# A three-helix minibinder against the acidic helical face of a DUF1033 family protein

The target is a DUF1033 family protein from Thermoactinomycetaceae, and its binding site poses a mixed chemical problem. Two helices offer a greasy strip of tryptophan, isoleucine, leucine and alanine, but aspartates and glutamates crowd its edges. A neighboring strand and its loop add tyrosine, cysteine and another glutamate. A binder must cover the strip with nonpolar side chains and also answer the negative charge around it. The binder here is a 78-residue bundle of three helices.

No binder described here has been made or assayed; the structures and the effects on binding are all computed. Each mutant is compared with the template, the best design up to that point. Swaps predicted to improve binding join the template, and all others are dropped.

Target sequence: MTARFENGMAQWEHDVDNIHWKSILHEIDEALADNLAAEIGFSSFERLEQASELVAGEYYICHLSDGRWAWWNVETYVAEDPLFFQSKTELIQYIEQFLRLDSNQLKRLDEGLGQAVQMKCCLYCEYEYDPQDADHWDIEQEQPAYCSTACATSSVLEEMKDGL

Starting binder, the first template: SMSRKEAIARTFPERLEGAIARKARPQISDLRKAYDEDDRDGIARAAREAREVLIKGGYGERLISLLDRLIAIHDANR

Folding the sequences together gives this model.
Amino acid sequence: MTARFENGMAQWEHDVDNIHWKSILHEIDEALADNLAAEIGFSSFERLEQASELVAGEYYICHLSDGRWAWWNVETYVAEDPLFFQSKTELIQYIEQFLRLDSNQLKRLDEGLGQAVQMKCCLYCEYEYDPQDADHWDIEQEQPAYCSTACATSSVLEEMKDGL
Amino acid sequence: SMSRKEAIARTFPERLEGAIARKARPQISDLRKAYDEDDRDGIARAAREAREVLIKGGYGERLISLLDRLIAIHDANR
Repeated sequence: MTARFENGMAQWEHDVDNIHWKSILHEIDEALADNLAAEIGFSSFERLEQASELVAGEYYICHLSDGRWAWWNVETYVAEDPLFFQSKTELIQYIEQFLRLDSNQLKRLDEGLGQAVQMKCCLYCEYEYDPQDADHWDIEQEQPAYCSTACATSSVLEEMKDGL
Repeated sequence: SMSRKEAIARTFPERLEGAIARKARPQISDLRKAYDEDDRDGIARAAREAREVLIKGGYGERLISLLDRLIAIHDANR
């Protein structure tokens, strides 16, 4: 019994270590997800996820500022790179073949992709951003070139410092 | 103007780090397997291997510091 309690104390220390290791492994997953987001053009995985639409399973699409369509899956990121398509047509052809879609599914996919918001690229920080995002203001509504007032201000201050 | 890929690479070097991190993912996968199997020596071994791949590739600090924390926990226990 005493030896069992000592083993139980060792088990308790083992359980504490597992909590620390689990926390660190979670941070590693977050770092990898943020690296995926950066490869696509976003400042964080949260931003990438918010800008993306679920197609099937864990596969998402995002319409980027340069006109490309990203196809990504964070669960397969170890084995599969994100894919980039130059047009909606190319993306649809890929998805049709990959998922073996029938004609009704293709029509629904085409309509869904037609509704996807195209991102913009901030002229200062160069991250992708949703031009319809309420957190990004549109003081320059005719040309929303910056993702935020902070980036717009930073850009102006830099130009004044350089003397135009 | 330069391509989107070139602009991204010049402004956000972390995108190059993503490609480097992908090279270490087999070792990170081994690390997770060792954790699931309760193989503490395996965790430390996989963490050191992943760290070496990341350093060789020129990866920044984020993943390396996390791997170092795993190794430190193991080394503190012997």

In the starting model, helix 1 of the binder runs past target residues Leu25, Asp29, Glu39 and Asp81 towards Tyr127. Helices 2 and 3 close around the target's Trp21, with Arg40, Arg62 and Arg69 of the binder paired to the target's Asp17, Asp34 and Glu27.

1. The first mutant is p.Ile43Val/p.Gly60Asn/p.Leu70Ile. Ile43 (helix 2) lies against the target's Trp21, Leu70 (helix 3) covers Trp21 and Ile24, and Gly60, in a loop, has no lasting contact with the target. For this triple swap, predicted binding to the target is higher, and all three changes enter the template. Val43 and Ile70 keep the nonpolar contacts, the backbone of residue 70 now hydrogen-bonds to Trp21, and Asn60 just reaches the target's Asn35. The added hydrogen bond may help, but the three swaps cannot be told apart.

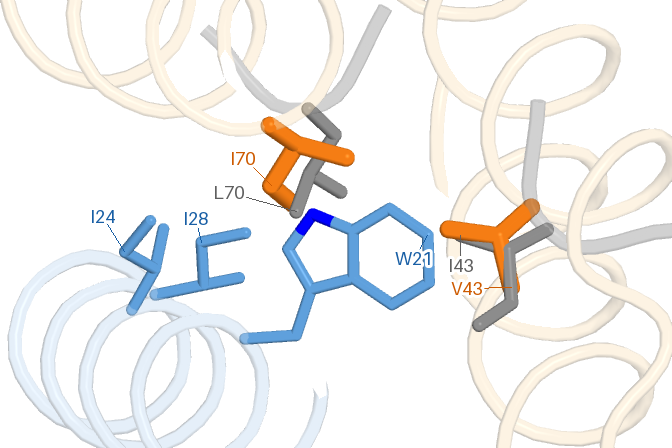
p.Leu70Ile and p.Ile43Val beside target residues Trp21, Ile24 and Ile28, with the old side chains gray, the new ones orange and the target's residues blue. Here and below, any dashes link polar atoms that lie close in one sampled model; some don't hold up in repeat predictions, and the text doesn't count them.

2. The next mutant is p.Ala7Met/p.Phe12Tyr/p.Val43Tyr. Ala7 and Phe12 sit on helix 1, Ala7 against the target's Tyr124 and Phe12 against Cys125, Glu126 and Tyr127; Val43 rests on Trp21. After these swaps, the binder is predicted to bind more loosely, and the template stands. Met7 reaches Tyr124 and Cys125, and Tyr43 gains Leu25 and a hydrogen bond to the backbone of Trp21. However, Tyr12 keeps only a marginal contact with Glu126, and the binder's Tyr35 loses its contacts with Asn18. The larger side chain at position 43 may disturb its neighbors, though the swaps were made together.

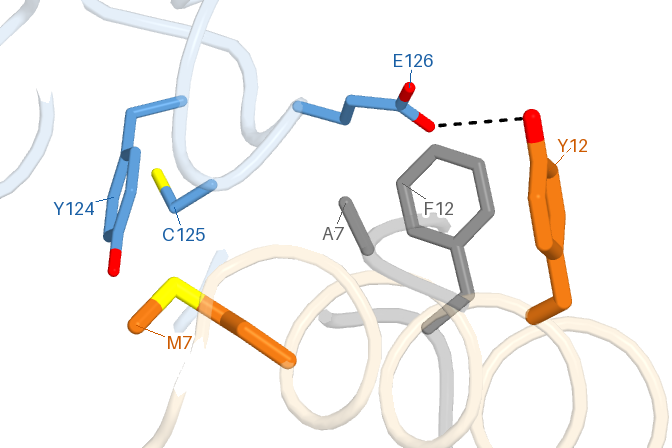
p.Phe12Tyr and p.Ala7Met near target residues Tyr124, Cys125 and Glu126, with the old binder laid onto the new pose.

3. The mutant p.Arg40Phe changes one residue of helix 2. Arg40 forms a salt bridge with the target's Asp17, hydrogen-bonds to His14, and lies against both residues and Trp21. The swap appears strongly detrimental to binding in the prediction, so Arg40 stays. Phe40 cannot be placed reliably in the model. The likely reason is charge: phenylalanine cannot pair with Asp17.

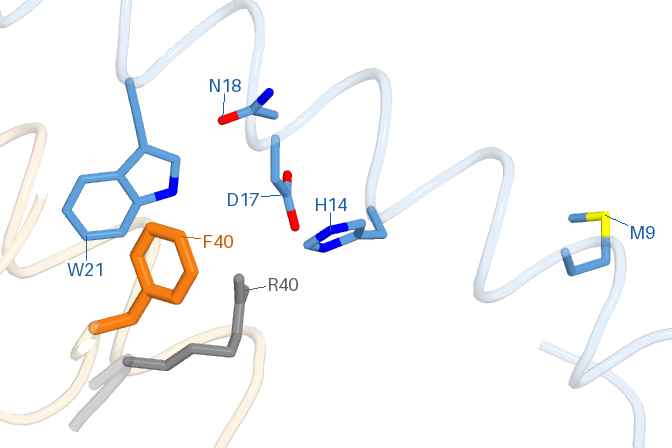
p.Arg40Phe with target residues Met9, His14, Asp17, Asn18 and Trp21.

4. The mutant p.Phe12Leu returns to helix 1, where Phe12 touches the target's Cys125, Glu126 and Tyr127. For binding to the target, this swap is predicted to be neutral, and the template keeps Phe12. Leu12 holds no lasting contact with the target, while the binder's Arg22 gains a salt bridge with Asp81. That new charge pairing may make up for the lost aromatic contacts.

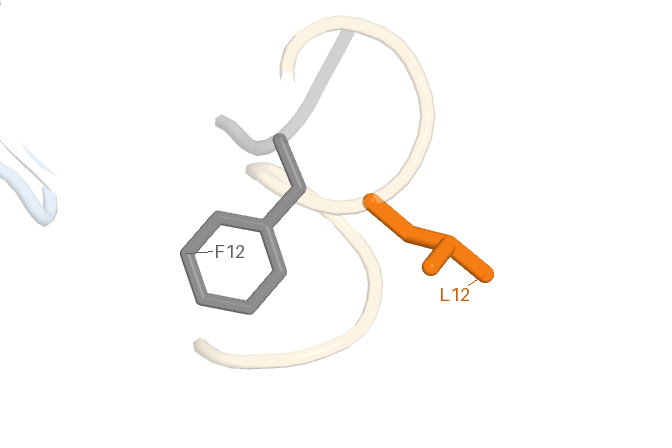
p.Phe12Leu, with the old binder laid onto the new pose and no target residue close enough to be drawn.

5. The mutant p.Glu17Lys/p.Arg32Phe/p.Arg62Trp makes two changes on helix 1 and one on helix 3. Glu17 only grazes the target's Asn35, Arg32 forms a salt bridge with Asp29, and Arg62 pairs with Asp34 while lying over Ala31. For this combination, predicted binding to the target is much lower, and none of it is kept. Lys17 still grazes Asn35, Phe32 reaches Leu25, Ile28 and Asp29, and Trp62 stays on Ala31. Two salt bridges to target aspartates are gone, which the new nonpolar contacts probably do not repay, although no single swap can be blamed.

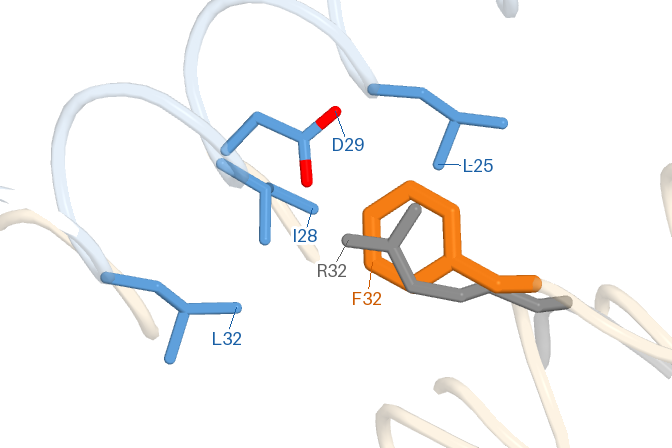
p.Arg32Phe with target residues Leu25, Ile28, Asp29 and Leu32.

6. The mutant p.Arg40Leu/p.Val43Ala/p.Ile70Thr alters three residues around the target's Trp21. Arg40 also pairs with Asp17 and bonds to His14, Val43 touches only Trp21, and Ile70 covers Trp21 and Ile24 with a backbone hydrogen bond to Trp21. After these swaps, the binder likely binds more loosely, according to the prediction, and the template is unchanged. Leu40, Ala43 and Thr70 all still touch Trp21, but the salt bridge to Asp17 and the backbone bond from residue 70 are lost. Missing positive charge at position 40 is again a plausible cause, with shares for the other two swaps unknown.

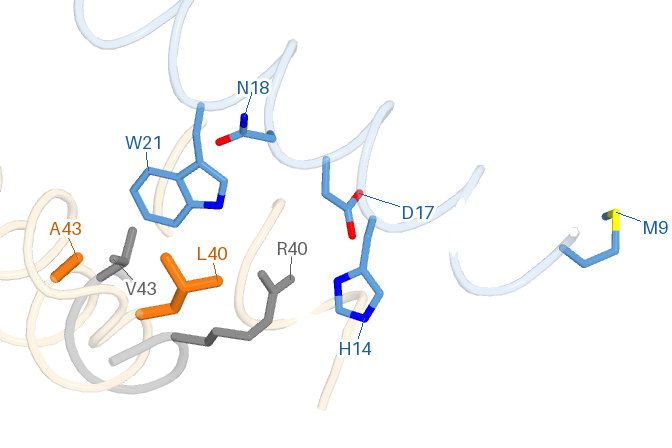
p.Arg40Leu and p.Val43Ala with target residues Met9, His14, Asp17, Asn18 and Trp21.

7. The mutant p.Phe12Ala/p.Arg22Glu/p.Arg25Ser changes three helix 1 residues. Phe12 lies against the target's Cys125, Glu126 and Tyr127; Arg22 forms a salt bridge with Glu39; Arg25 forms one with Asp81, hydrogen-bonds to the backbone of Tyr77 and covers Tyr77 and Val78. The triple swap appears detrimental to binding in the computed comparison and is not kept. Ala12 touches only Tyr127, Glu22 has no lasting contact, and Ser25 keeps Val78 with a hydrogen bond to its backbone. Putting negative charge near Glu39 probably costs binding, but the effect belongs to the set.

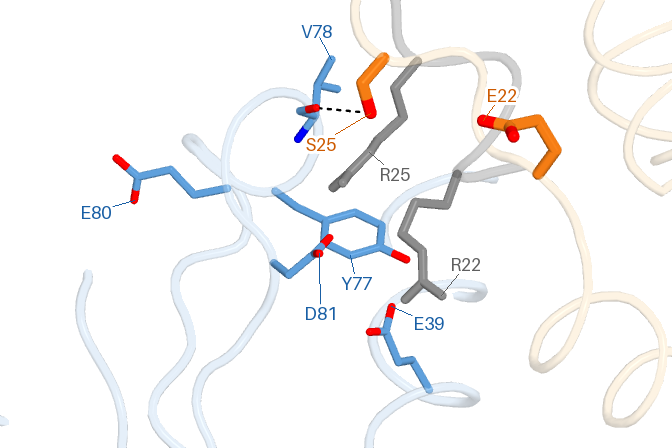
p.Arg25Ser and p.Arg22Glu with target residues Glu39, Tyr77, Val78, Glu80 and Asp81.

8. The mutant p.His74Tyr changes a helix 3 residue that lies against the target's Trp21. For binding to the target, the swap is predicted to be neutral, so the template keeps His74. Tyr74 also lies against Trp21, and the binder's Arg22 gains a salt bridge with Asp81. One aromatic ring replaces another here, which may be why little changes.

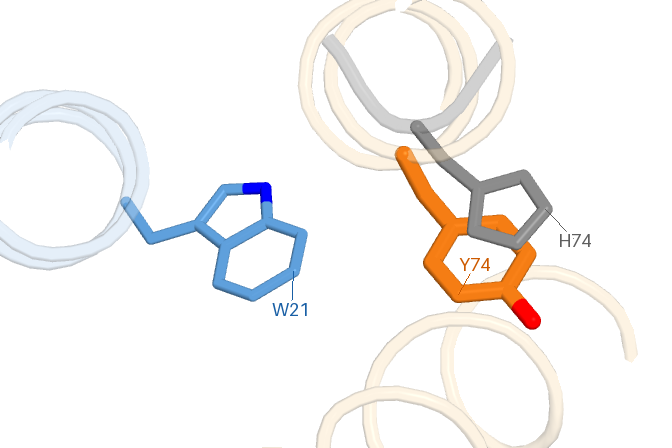
p.His74Tyr beside target residue Trp21.

9. The mutant p.Tyr35Phe/p.Tyr59Arg/p.His74Tyr includes that same swap at position 74. Tyr35, on helix 1, hydrogen-bonds to the backbone of the target's Asn18 and covers Asn18, Trp21, Lys22 and Leu25. Tyr59 is a loop residue without a lasting target contact, and His74 rests on Trp21. For this trio, predicted binding to the target is higher, and all three swaps join the template. Phe35 gives up the hydrogen bond but keeps all four neighbors, Arg59 still has no lasting contact, and Tyr74 stays on Trp21. Since p.His74Tyr alone is neutral, the gain probably needs one or both of the other swaps; a purely nonpolar ring may simply suit position 35.

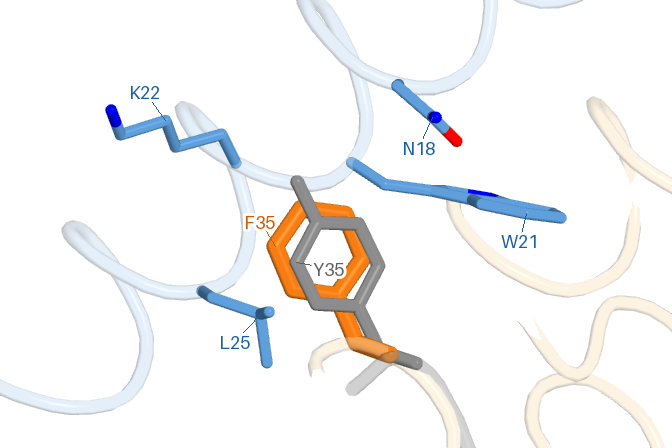
p.Tyr35Phe with target residues Asn18, Trp21, Lys22 and Leu25.

10. The mutant p.Glu17Asp shortens an acidic side chain on helix 1 that makes only marginal contact with the target's Asn35. After the swap, the binder is predicted to bind far more loosely, and Glu17 is retained. Asp17 of the binder has the same marginal contact. Met2 and Ala7 of the binder lose their contacts with Tyr124 and Glu126, but nothing at position 17 itself explains so large an effect.

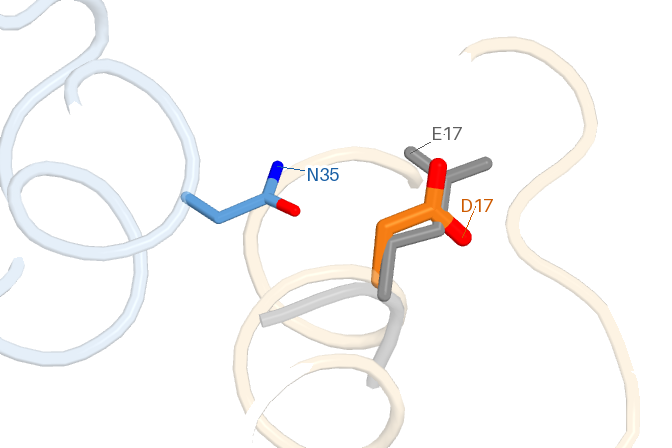
p.Glu17Asp beside target residue Asn35.

11. The mutant p.Glu17Asp/p.Leu31Ala/p.Gly57Ser repeats the change at position 17. It adds one at Leu31, which lies against the target's Leu25 from helix 1, and one at Gly57, a helix 2 residue with no lasting target contact. The combination appears strongly detrimental to predicted binding, and the template holds. Ala31 loses Leu25, Ser57 gains nothing, and the binder's Asp38 no longer bonds to His14. The smaller side chain at position 31 may add to the loss, but p.Glu17Asp alone already gives a large one.

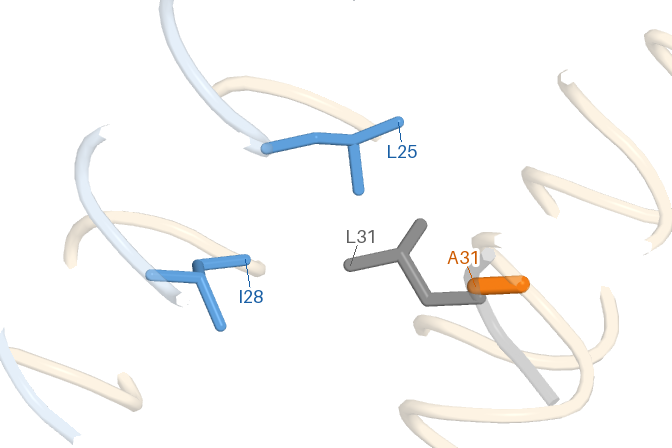
p.Leu31Ala with target residues Leu25 and Ile28.

12. The mutant p.Glu14Tyr/p.Asp38Thr/p.Ile73Tyr touches three separate places. Glu14 (helix 1) hydrogen-bonds to the target's Tyr127, Asp38 (a loop) bonds to His14, and Ile73 (helix 3) covers Asp17, His20 and Trp21. For binding to the target, this set is predicted to be strongly detrimental, and none of it is kept. Tyr14 only skims Ala38 and Tyr127, Thr38 has no lasting contact, and Tyr73 keeps Asp17 alone. The loss of polar partners and of nonpolar cover on Trp21 probably contributes, in proportions that cannot be separated.

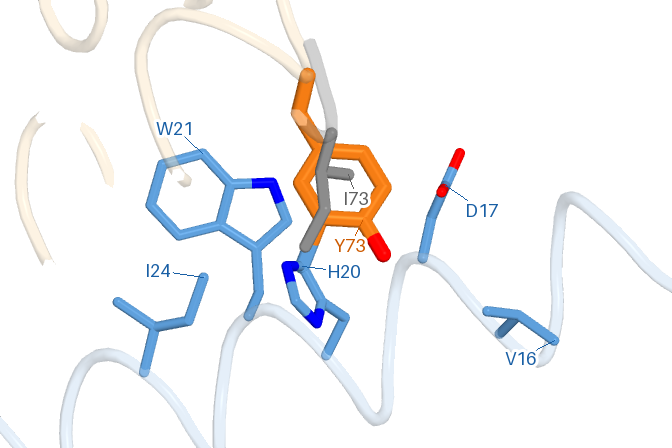
p.Ile73Tyr with target residues Val16, Asp17, His20, Trp21 and Ile24.

13. The mutant p.Pro13Ala changes a helix 1 residue that has no lasting contact with the target. For this swap, predicted binding to the target is higher, and Ala13 enters the template. Ala13 makes no contact either, but the binder's Arg4 now forms a salt bridge with Glu126, lies against Tyr124 and hydrogen-bonds to the backbone of Leu123. Met2 loses Tyr124, Ala7 loses Glu126, and Arg25 loses its bond to the backbone of Tyr77. Arg4's new charge pairing is the likeliest source of the gain.

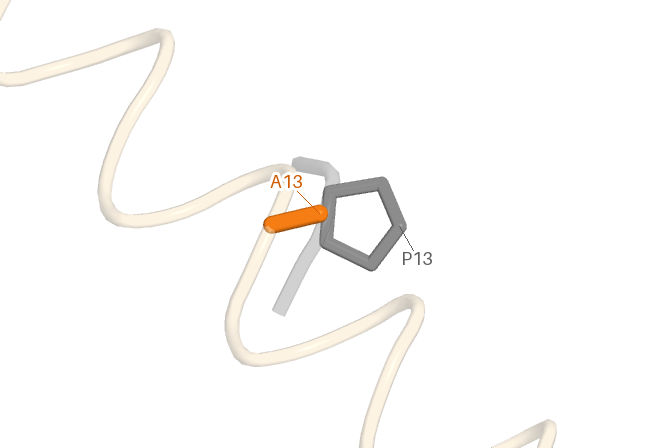
p.Pro13Ala, with no target residue close enough to be drawn.

14. The mutant p.Arg25Leu changes a helix 1 residue that, in the current template, lies against the target's Thr76 and Ala79. After the swap, the binder is expected to bind as before, and Arg25 remains. Leu25 of the binder turns to the target's Leu32 instead. This new nonpolar contact may offset the ones given up.

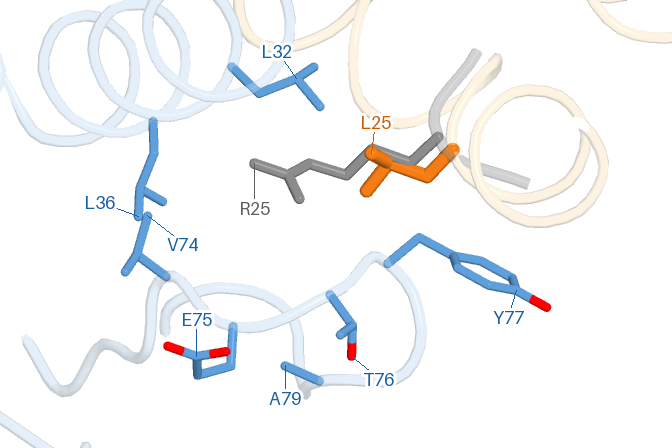
p.Arg25Leu with target residues Leu32, Leu36, Val74, Glu75, Thr76, Tyr77 and Ala79.

15. The mutant p.Ile28Pro/p.Arg32Phe/p.Tyr74Leu combines two helix 1 swaps with one on helix 3. The binder's Ile28 covers the target's Ile28 and Leu32, Arg32 pairs with Asp29 and lies against Leu25, and Tyr74 rests on Trp21. The combination appears strongly detrimental to binding in the prediction, and the template is unchanged. None of the three new side chains can be placed with confidence. Proline fits poorly inside a helix, so Pro28 may disrupt helix 1, but its share cannot be isolated.

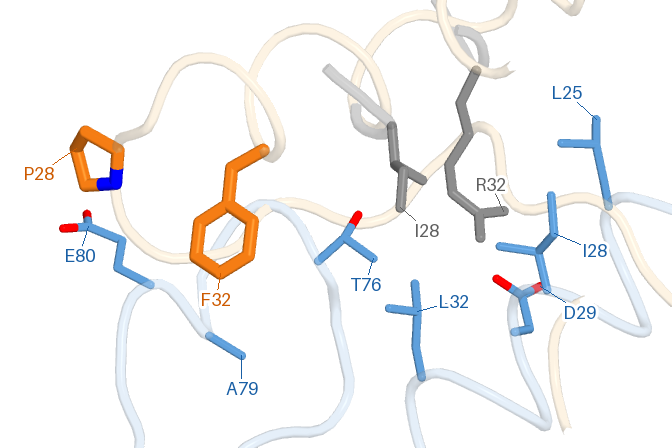
p.Arg32Phe and p.Ile28Pro with target residues Leu25, Ile28, Asp29, Leu32, Thr76, Ala79 and Glu80, the mutant laid onto the earlier design's pose.

16. The mutant p.Ile28Leu makes a milder change at the same helix 1 position, where Ile28 touches the target's Ile28 and Leu32. For binding to the target, the swap is predicted to be neutral, and Ile28 stays. Leu28 keeps Leu32 but not the target's Ile28, while the binder's Arg25 gains a salt bridge with Asp81 and contact with Val78, which Ser29 also reaches. The two side chains are similar in size and equally nonpolar, which may explain the small effect.

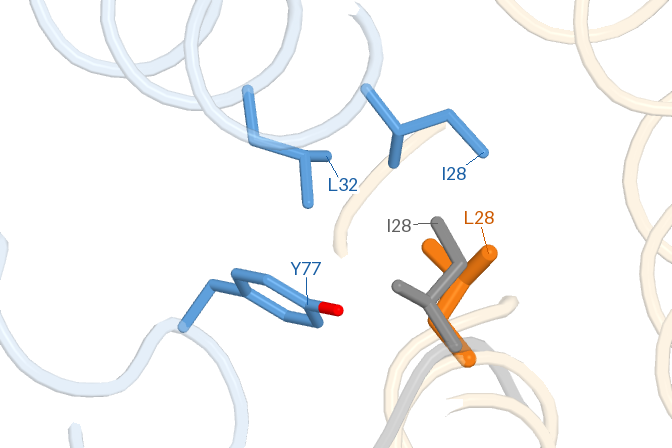
p.Ile28Leu with target residues Ile28, Leu32 and Tyr77.

The best design is therefore the template set by p.Pro13Ala, which also carries Phe35, Val43, Asn60, Arg59, Ile70 and Tyr74. It is predicted to bind far better than the starting binder.

Final binder: SMSRKEAIARTFAERLEGAIARKARPQISDLRKAFDEDDRDGVARAAREAREVLIKGGRNERLISLLDRIIAIYDANR

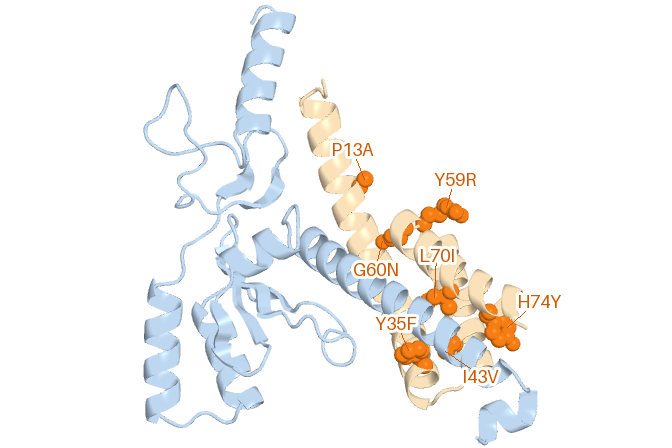
The whole final complex, with the target pale blue, the binder pale orange and the side chains that differ from the start shown as orange spheres.

**What this target wants from a binder**

The predictions favor a nonpolar core around the target's Trp21, ringed by positive charge. Position 35 suits a flat aromatic side chain, and phenylalanine serves without tyrosine's hydroxyl. Positions 43 and 70 carry valine and isoleucine in the best design; larger or smaller side chains at 43, and threonine at 70, appear only in weaker combinations. Position 74 accepts histidine or tyrosine, and position 28 accepts isoleucine or leucine. Ile73 is best left nonpolar, though its only replacement came with others.

Arginine at position 40, facing the target's Asp17, has the clearest support, since its loss alone is predicted to be very costly. Arg32 opposite Asp29, Arg62 opposite Asp34 and Arg22 opposite Glu39 follow the same logic, but were replaced only in combinations. Arg4 opposite Glu126 accompanies a predicted gain. Position 25 is more forgiving, as leucine does as well as arginine there, and leucine can also stand in for Phe12.

The predictions advise against removing positive charge beside the target's acids, and against proline within helix 1. They also favor keeping Glu17, for reasons the contacts do not reveal: a residue that hardly meets the target can still matter.